# Reading an interface by substitution: a minibinder for a Moorena protein

The target is a STAS/SEC14 domain-containing protein from Moorena, possibly just one domain of it: MENLKVEAQLSYDQLLRAVEQLSLSELEKVGAYIISLQAQRKAPSLSSDQARLLITINQGVPADIQNRYDELIQKRKMETLTAEQYKELLALSDQVETIEAKRVEAMAELARLRQISLSTLMADLDIHLPGNV

The starting design is a 67-residue minibinder: SLSFRELAYIATYEFLENGIRDPEAAVEAARRILREFPDDFPGDPEDFERRVKRLADVGLRAARILQ

The two are predicted to dock like this:
Amino acid sequence: MENLKVEAQLSYDQLLRAVEQLSLSELEKVGAYIISLQAQRKAPSLSSDQARLLITINQGVPADIQNRYDELIQKRKMETLTAEQYKELLALSDQVETIEAKRVEAMAELARLRQISLSTLMADLDIHLPGNV
Amino acid sequence: SLSFRELAYIATYEFLENGIRDPEAAVEAARRILREFPDDFPGDPEDFERRVKRLADVGLRAARILQ
């Protein structure tokens, strides 16, 4: 049994129609890839490591995860959180904190690569210092 | 309350300023930060310690990168 590789040529219109059929999750992945590709073409000398770090820094917690986390935090404050919802909140908290830690690490690495302070990088990226509630 | 990302910034700055490079010292500093800036999330002691370790790890790794 052979693995057959078929290369298909798509018109621009066919590509757009295919993109319209993607799920939200697939659209998010394609969007991130397009942003990376645009960055490489606009600054071809830019290190792929720096482009990857910028993607990580600019990505947030997925909106559905963040919204559910915020909802459960409000139920906790109102003392209406069930035991099952408490377990869900723990799992969401781990996910949110893992993503946020990776973003901070990426910021530190980018500041190192650009040979600037973390504070200068945050200002360059329009990221505010802690305590600005 | 502060987000975990904001707590990670505080830990990173504190570890840099105080020269914290030892993992055990990082854990102690992270525990102090989490007690000083309590978040909105309740947790039992095991969950609290897990968050302490995560905060210490990111602060130490980020500070080491920036030294």

The site is mostly helical. Binder helices 1 and 3 lie against a stretch of the target that mixes acidic residues (D94, E97, E100, E105) with nonpolar ones (A101, V104, M107, A108, L118, M122). A binder loop reaches the target's I73, R76, K77 and L90. Every target residue named here is numbered above 67, which keeps the chains apart.

All structures and effects on binding described here come from computation, not experiment. Each mutant is built on and compared with the current lead, initially the starting design.

## D40L

Problem: The binder's loop residue D40 touches target I73, forms a salt bridge with K77 and makes a backbone hydrogen bond with R76. What happens with leucine there?

Solution: The mutant ranks about the same, so the lead stays. L40 only grazes target Y69 and I73, which suggests that the aspartate's contacts are dispensable.

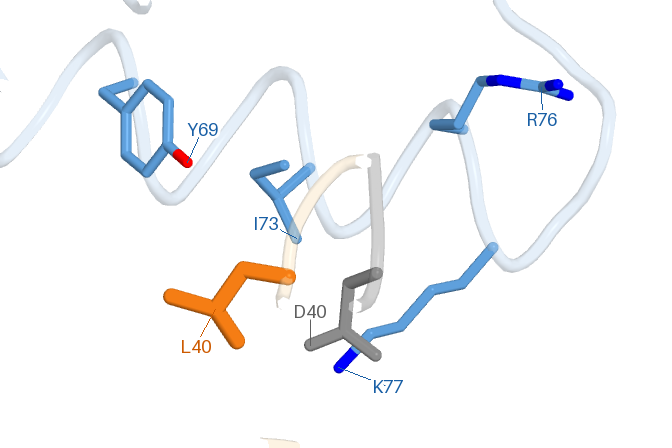
D40L beside target Y69, I73, R76 and K77, with the old side chain in gray, the new one in orange and target residues in blue. Only one of the repeated predictions is pictured each time, with dashes for its possible hydrogen bonds; some don't hold up in repeat predictions, and the text doesn't count them.

## I65W + L66V

Problem: At the end of binder helix 3, I65 rests on target A108 and R112, and L66 on A108 and L118. How does enlarging one and shrinking the other play out?

Solution: It ranks far lower and is dropped. No reliable binding pose emerges, so there are no contacts to interpret, and neither substitution can be singled out.

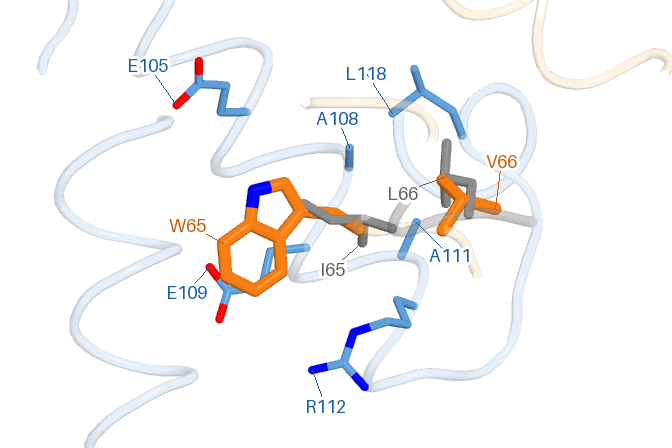
I65W + L66V with target A108, R112 and L118.

## F41A

Problem: F41, in the binder's loop, lies against target I73, L89, L90 and S93. What does cutting it back to alanine do?

Solution: This mutant ranks higher and becomes the current lead. A41 makes a backbone hydrogen bond with target R76, while the binder's P42 leaves R76 and gains L90 and S93. Removing the ring probably lets the loop settle differently, with proline covering part of the vacated surface.

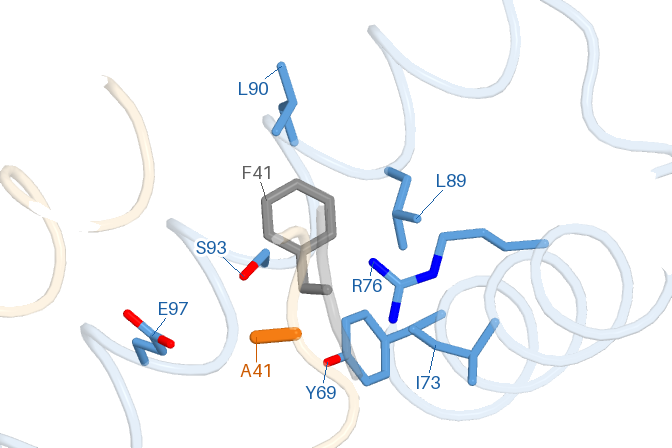
F41A with target I73, R76, L89, L90 and S93.

## R54P

Problem: R54, in binder helix 3, forms salt bridges with target D94 and E97. How does proline fare in its place?

Solution: The ranking falls far lower, and arginine stays. P54 hardly reaches E97, the binder shifts, and its P42 loses target L89 and L90. Proline removes the positive charge and tends to disrupt helices, and either effect could be responsible.

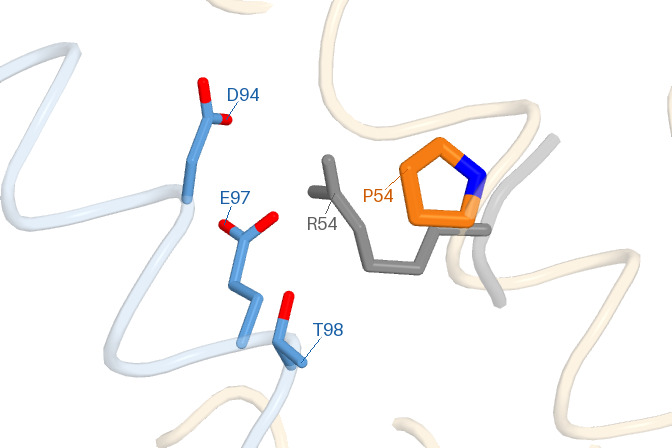
R54P with target D94, E97 and T98.

## Y9W + L66R

Problem: Y9, on binder helix 1, touches target V104, M107, M122, I127 and L129, while L66 touches A108 and L118. What follows from a larger ring at one and a charge at the other?

Solution: The pair ranks far lower and is discarded. The binder is displaced, with W9 now on target E97, E100, A101 and V104, and R66 finding no stable partner. Both bulk and charge may fit these nonpolar patches poorly, but their effects cannot be separated.

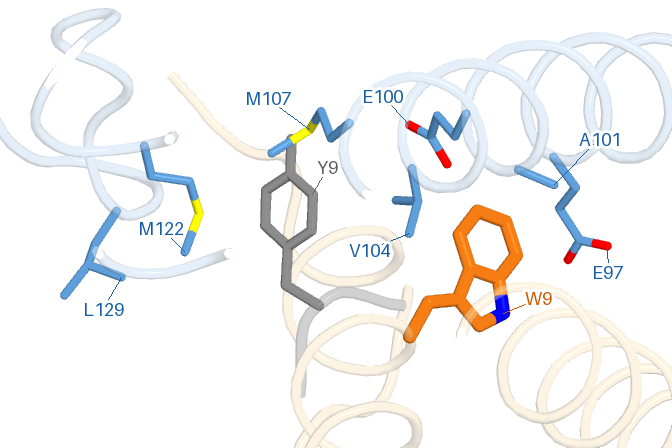
Y9W with target E97, E100, A101, V104, M107, M122 and L129.

## V58E

Problem: V58, in binder helix 3, sits on target A101 and V104. What is the effect of glutamate?

Solution: Far lower is where this one ranks, leaving the lead unchanged. The binder moves, and E58 makes no consistent target contact. A carboxylate is probably costly to bury on this nonpolar spot, especially with acidic target residues nearby.

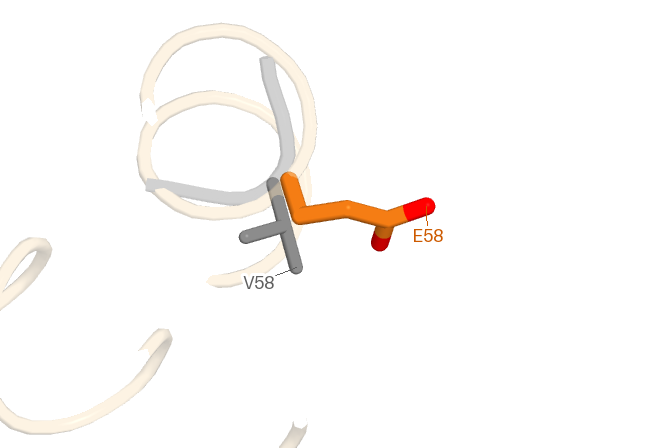
V58E, with the old binder laid onto the new pose and no target residue close enough to draw.

## F4L

Problem: The ring of F4, on binder helix 1, lies against target E97 and E100. How does leucine compare?

Solution: It ranks far lower and is not kept. L4 touches the same glutamates, although the binder's Y9 trades target V104 and M107 for L118 and S119. A flat ring may cover the glutamates' carbon chains better, but the contacts do not explain so large a drop.

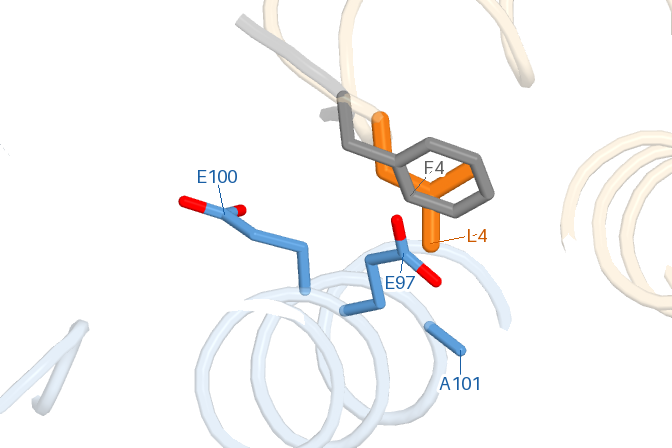
F4L with target E97, E100 and A101.

## L2R + R51N

Problem: The binder's L2 touches target P130, and its R51 forms a salt bridge with E97. What if position 2 gains a charge while position 51 loses one?

Solution: The mutant ranks far lower, has no dependable pose and is set aside. Losing the salt bridge is a plausible cause, but the arginine at position 2 could also be responsible.

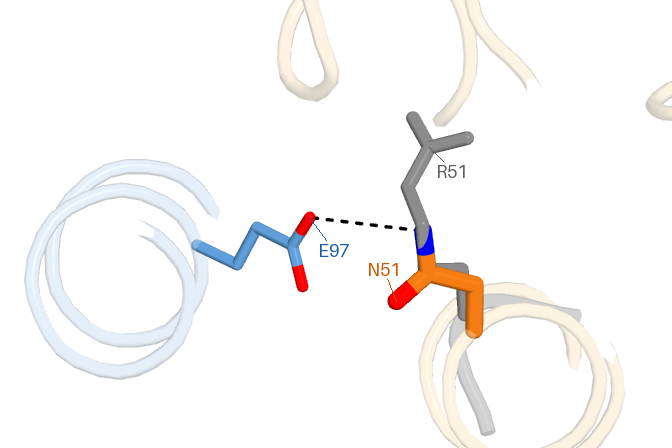
R51N with target E97.

## A8L

Problem: A8, on binder helix 1, touches target V104. What does a larger nonpolar side chain do here?

Solution: Leucine ranks lower, so alanine remains. L8 adds target E100 and A101, but the binder's Y13 loses L129 and a hydrogen bond to the S119 backbone. The extra bulk may wedge the helix out of place, costing more than the added contacts return.

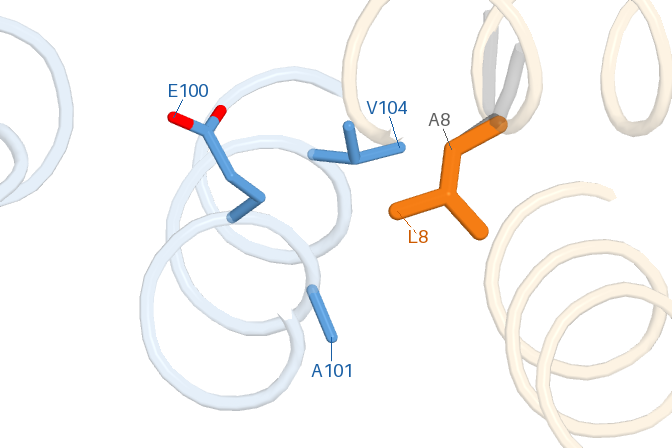
A8L with target E100, A101 and V104.

## V58F

Problem: Back at the binder's V58, which rests on target A101 and V104, how does phenylalanine do?

Solution: It ranks far lower, with no trustworthy pose, and valine stays. Together with V58E, this suggests that the position needs a side chain that is both nonpolar and compact.

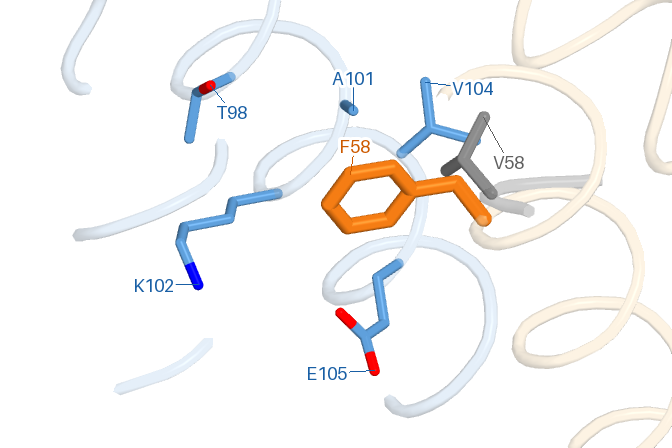
V58F with target A101, V104 and E105.

## F4Y + R5F

Problem: The binder's F4 touches target E97 and E100. Its neighbor R5 forms a salt bridge with E100 but sits near the like-charged R103. What happens with tyrosine and phenylalanine in these positions?

Solution: The pair ranks higher, and both substitutions enter the current lead. Y4 keeps the same partners, while F5 spreads across target E100, R103, V104, M107, M122, I127 and L129. Covering that largely nonpolar patch and removing the repulsion may outweigh the lost salt bridge, though neither substitution is tested alone.

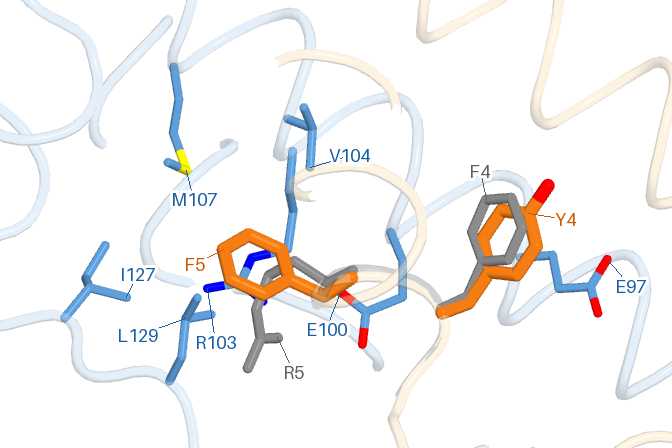
F4Y + R5F with target E97, E100, R103, V104, M107, I127 and L129.

## Y9I

Problem: In the current lead, the binder's Y9 touches target L118, M122 and L129. How does the smaller, branched isoleucine compare?

Solution: The mutant ranks higher and takes over as the lead. I9 holds M122 and L129 and regains target V104 and M107, while the binder's Y13 picks up L118 and a hydrogen bond to S119. A compact side chain probably fits better beside the binder's F5, letting the helix seat more closely.

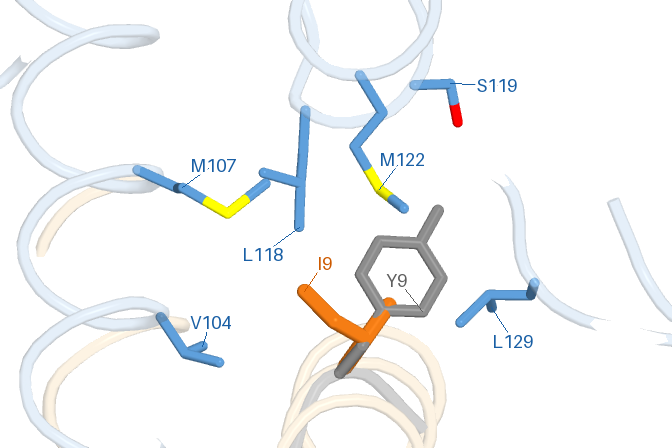
Y9I with target V104, M107, L118, S119, M122 and L129.

## I65Y

Problem: The binder's I65 now touches target A108, E109 and R112. What does tyrosine change?

Solution: The ranking is essentially level, and isoleucine stays. Y65 adds target E105, a hydrogen bond to E109 and a backbone hydrogen bond with R112. These may bring little because water competes for polar groups at the edge of an interface.

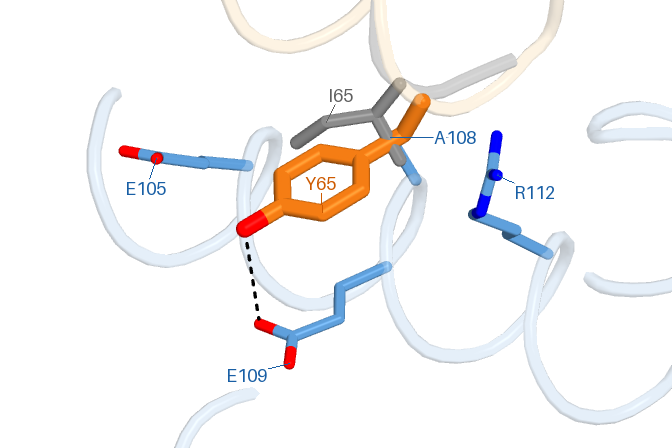
I65Y with target E105, A108, E109 and R112.

## A62E

Problem: A62, in binder helix 3, only brushes target V104 and A108. How does glutamate fare?

Solution: The mutant ranks far lower, yields no credible pose and is dropped. Alanine's light contact may mark a tight, nonpolar gap with no room for a long, charged side chain.

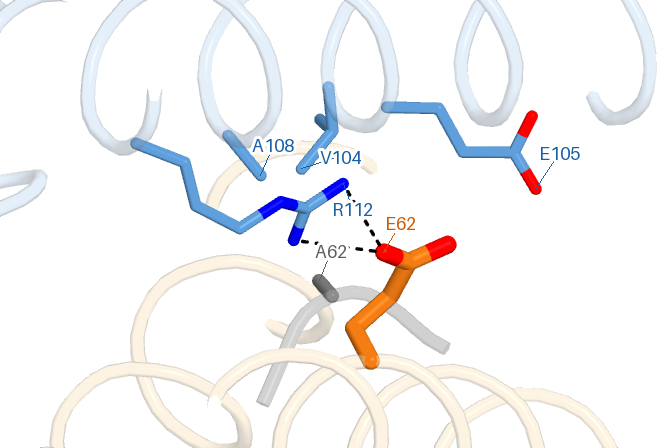
A62E with target V104, E105, A108 and R112.

## Y4N

Problem: The binder's Y4 lies on target E97 and E100. What happens with a small polar asparagine?

Solution: This ranks lower, and tyrosine is retained. The binder repositions, bringing N4 to target P130 and pulling its F5 off R103, V104 and M107. As with F4L, the result suggests that a ring here helps to position helix 1.

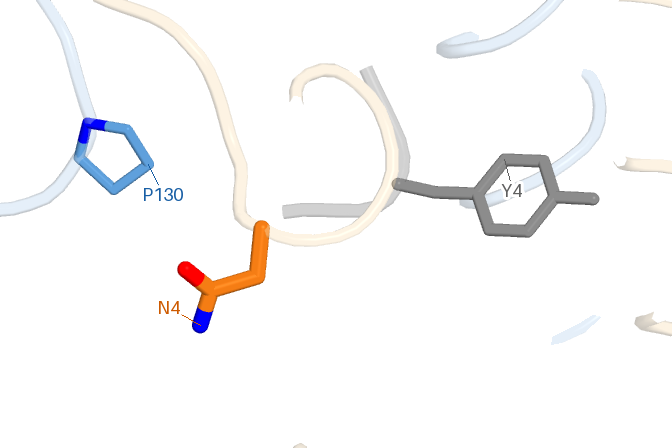
Y4N with target P130, the old binder laid onto the new pose.

## I65E

Problem: The binder's I65 contacts target A108, E109 and R112. What does a negative charge do among them?

Solution: It ranks neither appreciably higher nor lower, so the lead stands. E65 forms a salt bridge with R112 but lies near the like-charged E109, and the two effects may cancel. With I65Y also neutral, the position appears tolerant.

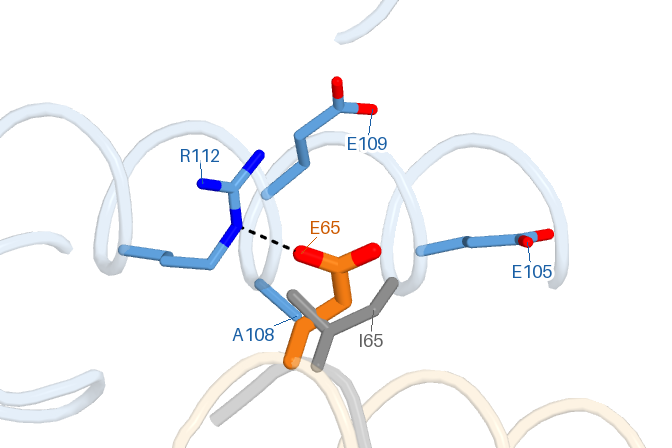
I65E with target E105, A108, E109 and R112.

## L66Y

Problem: The binder's L66 rests on target A108 and L118. How does tyrosine compare?

Solution: Tyrosine ranks lower and is not carried forward. Y66 moves to target A111, R112 and S117 and hydrogen bonds to the I116 backbone, while the binder's V58 loses V104. The ring probably cannot fit where leucine does, and so disturbs helix 3.

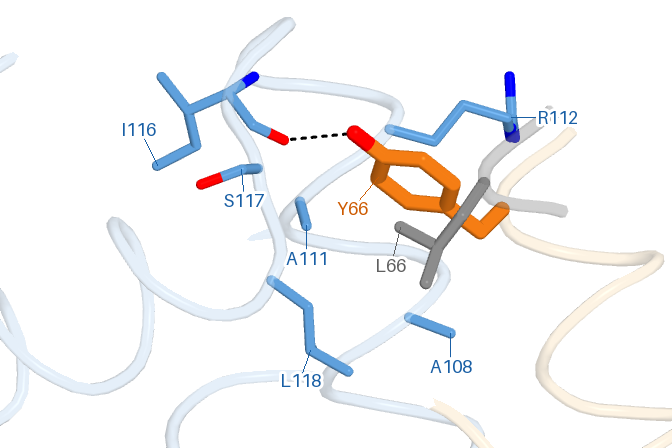
L66Y with target A108, A111, R112, I116, S117 and L118.

## The final design

The best design carries F4Y + R5F + Y9I + F41A. It ranks far higher than the start, and its interface is predicted with confidence.

Its sequence is: SLSYFELAIIATYEFLENGIRDPEAAVEAARRILREFPDDAPGDPEDFERRVKRLADVGLRAARILQ

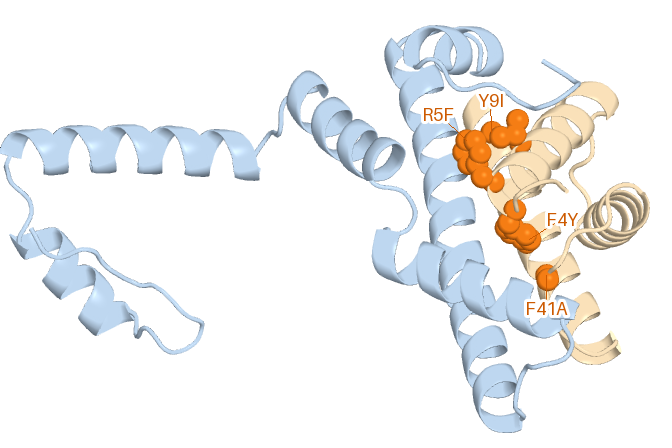
The final complex, with the target in pale blue, the binder in pale orange and the side chains that differ from the start as orange spheres.

## What this target wants

The predictions favor nonpolar coverage of the target patch around V104, M107, M122, I127 and L129, supplied by the binder's F5 and compact I9. They favor an aromatic ring at binder position 4, over target E97 and E100, and alanine at 41, which leaves P42 on the target's L89 and L90.

Along the target helix bearing A101, V104 and A108, the modelled fit is best with the binder's small A8, V58 and A62, and with leucine at 66 reaching L118. The binder's R51 and R54 complement the acidic patch at target D94 and E97 and look worth keeping, although neither replacement isolates the role of charge. Binder positions 40 and 65 appear to allow more choice.

The predictions argue against extra bulk at binder positions 8, 58 and 66, negative charge at 58 and 62, proline at 54, and losing the ring at 4.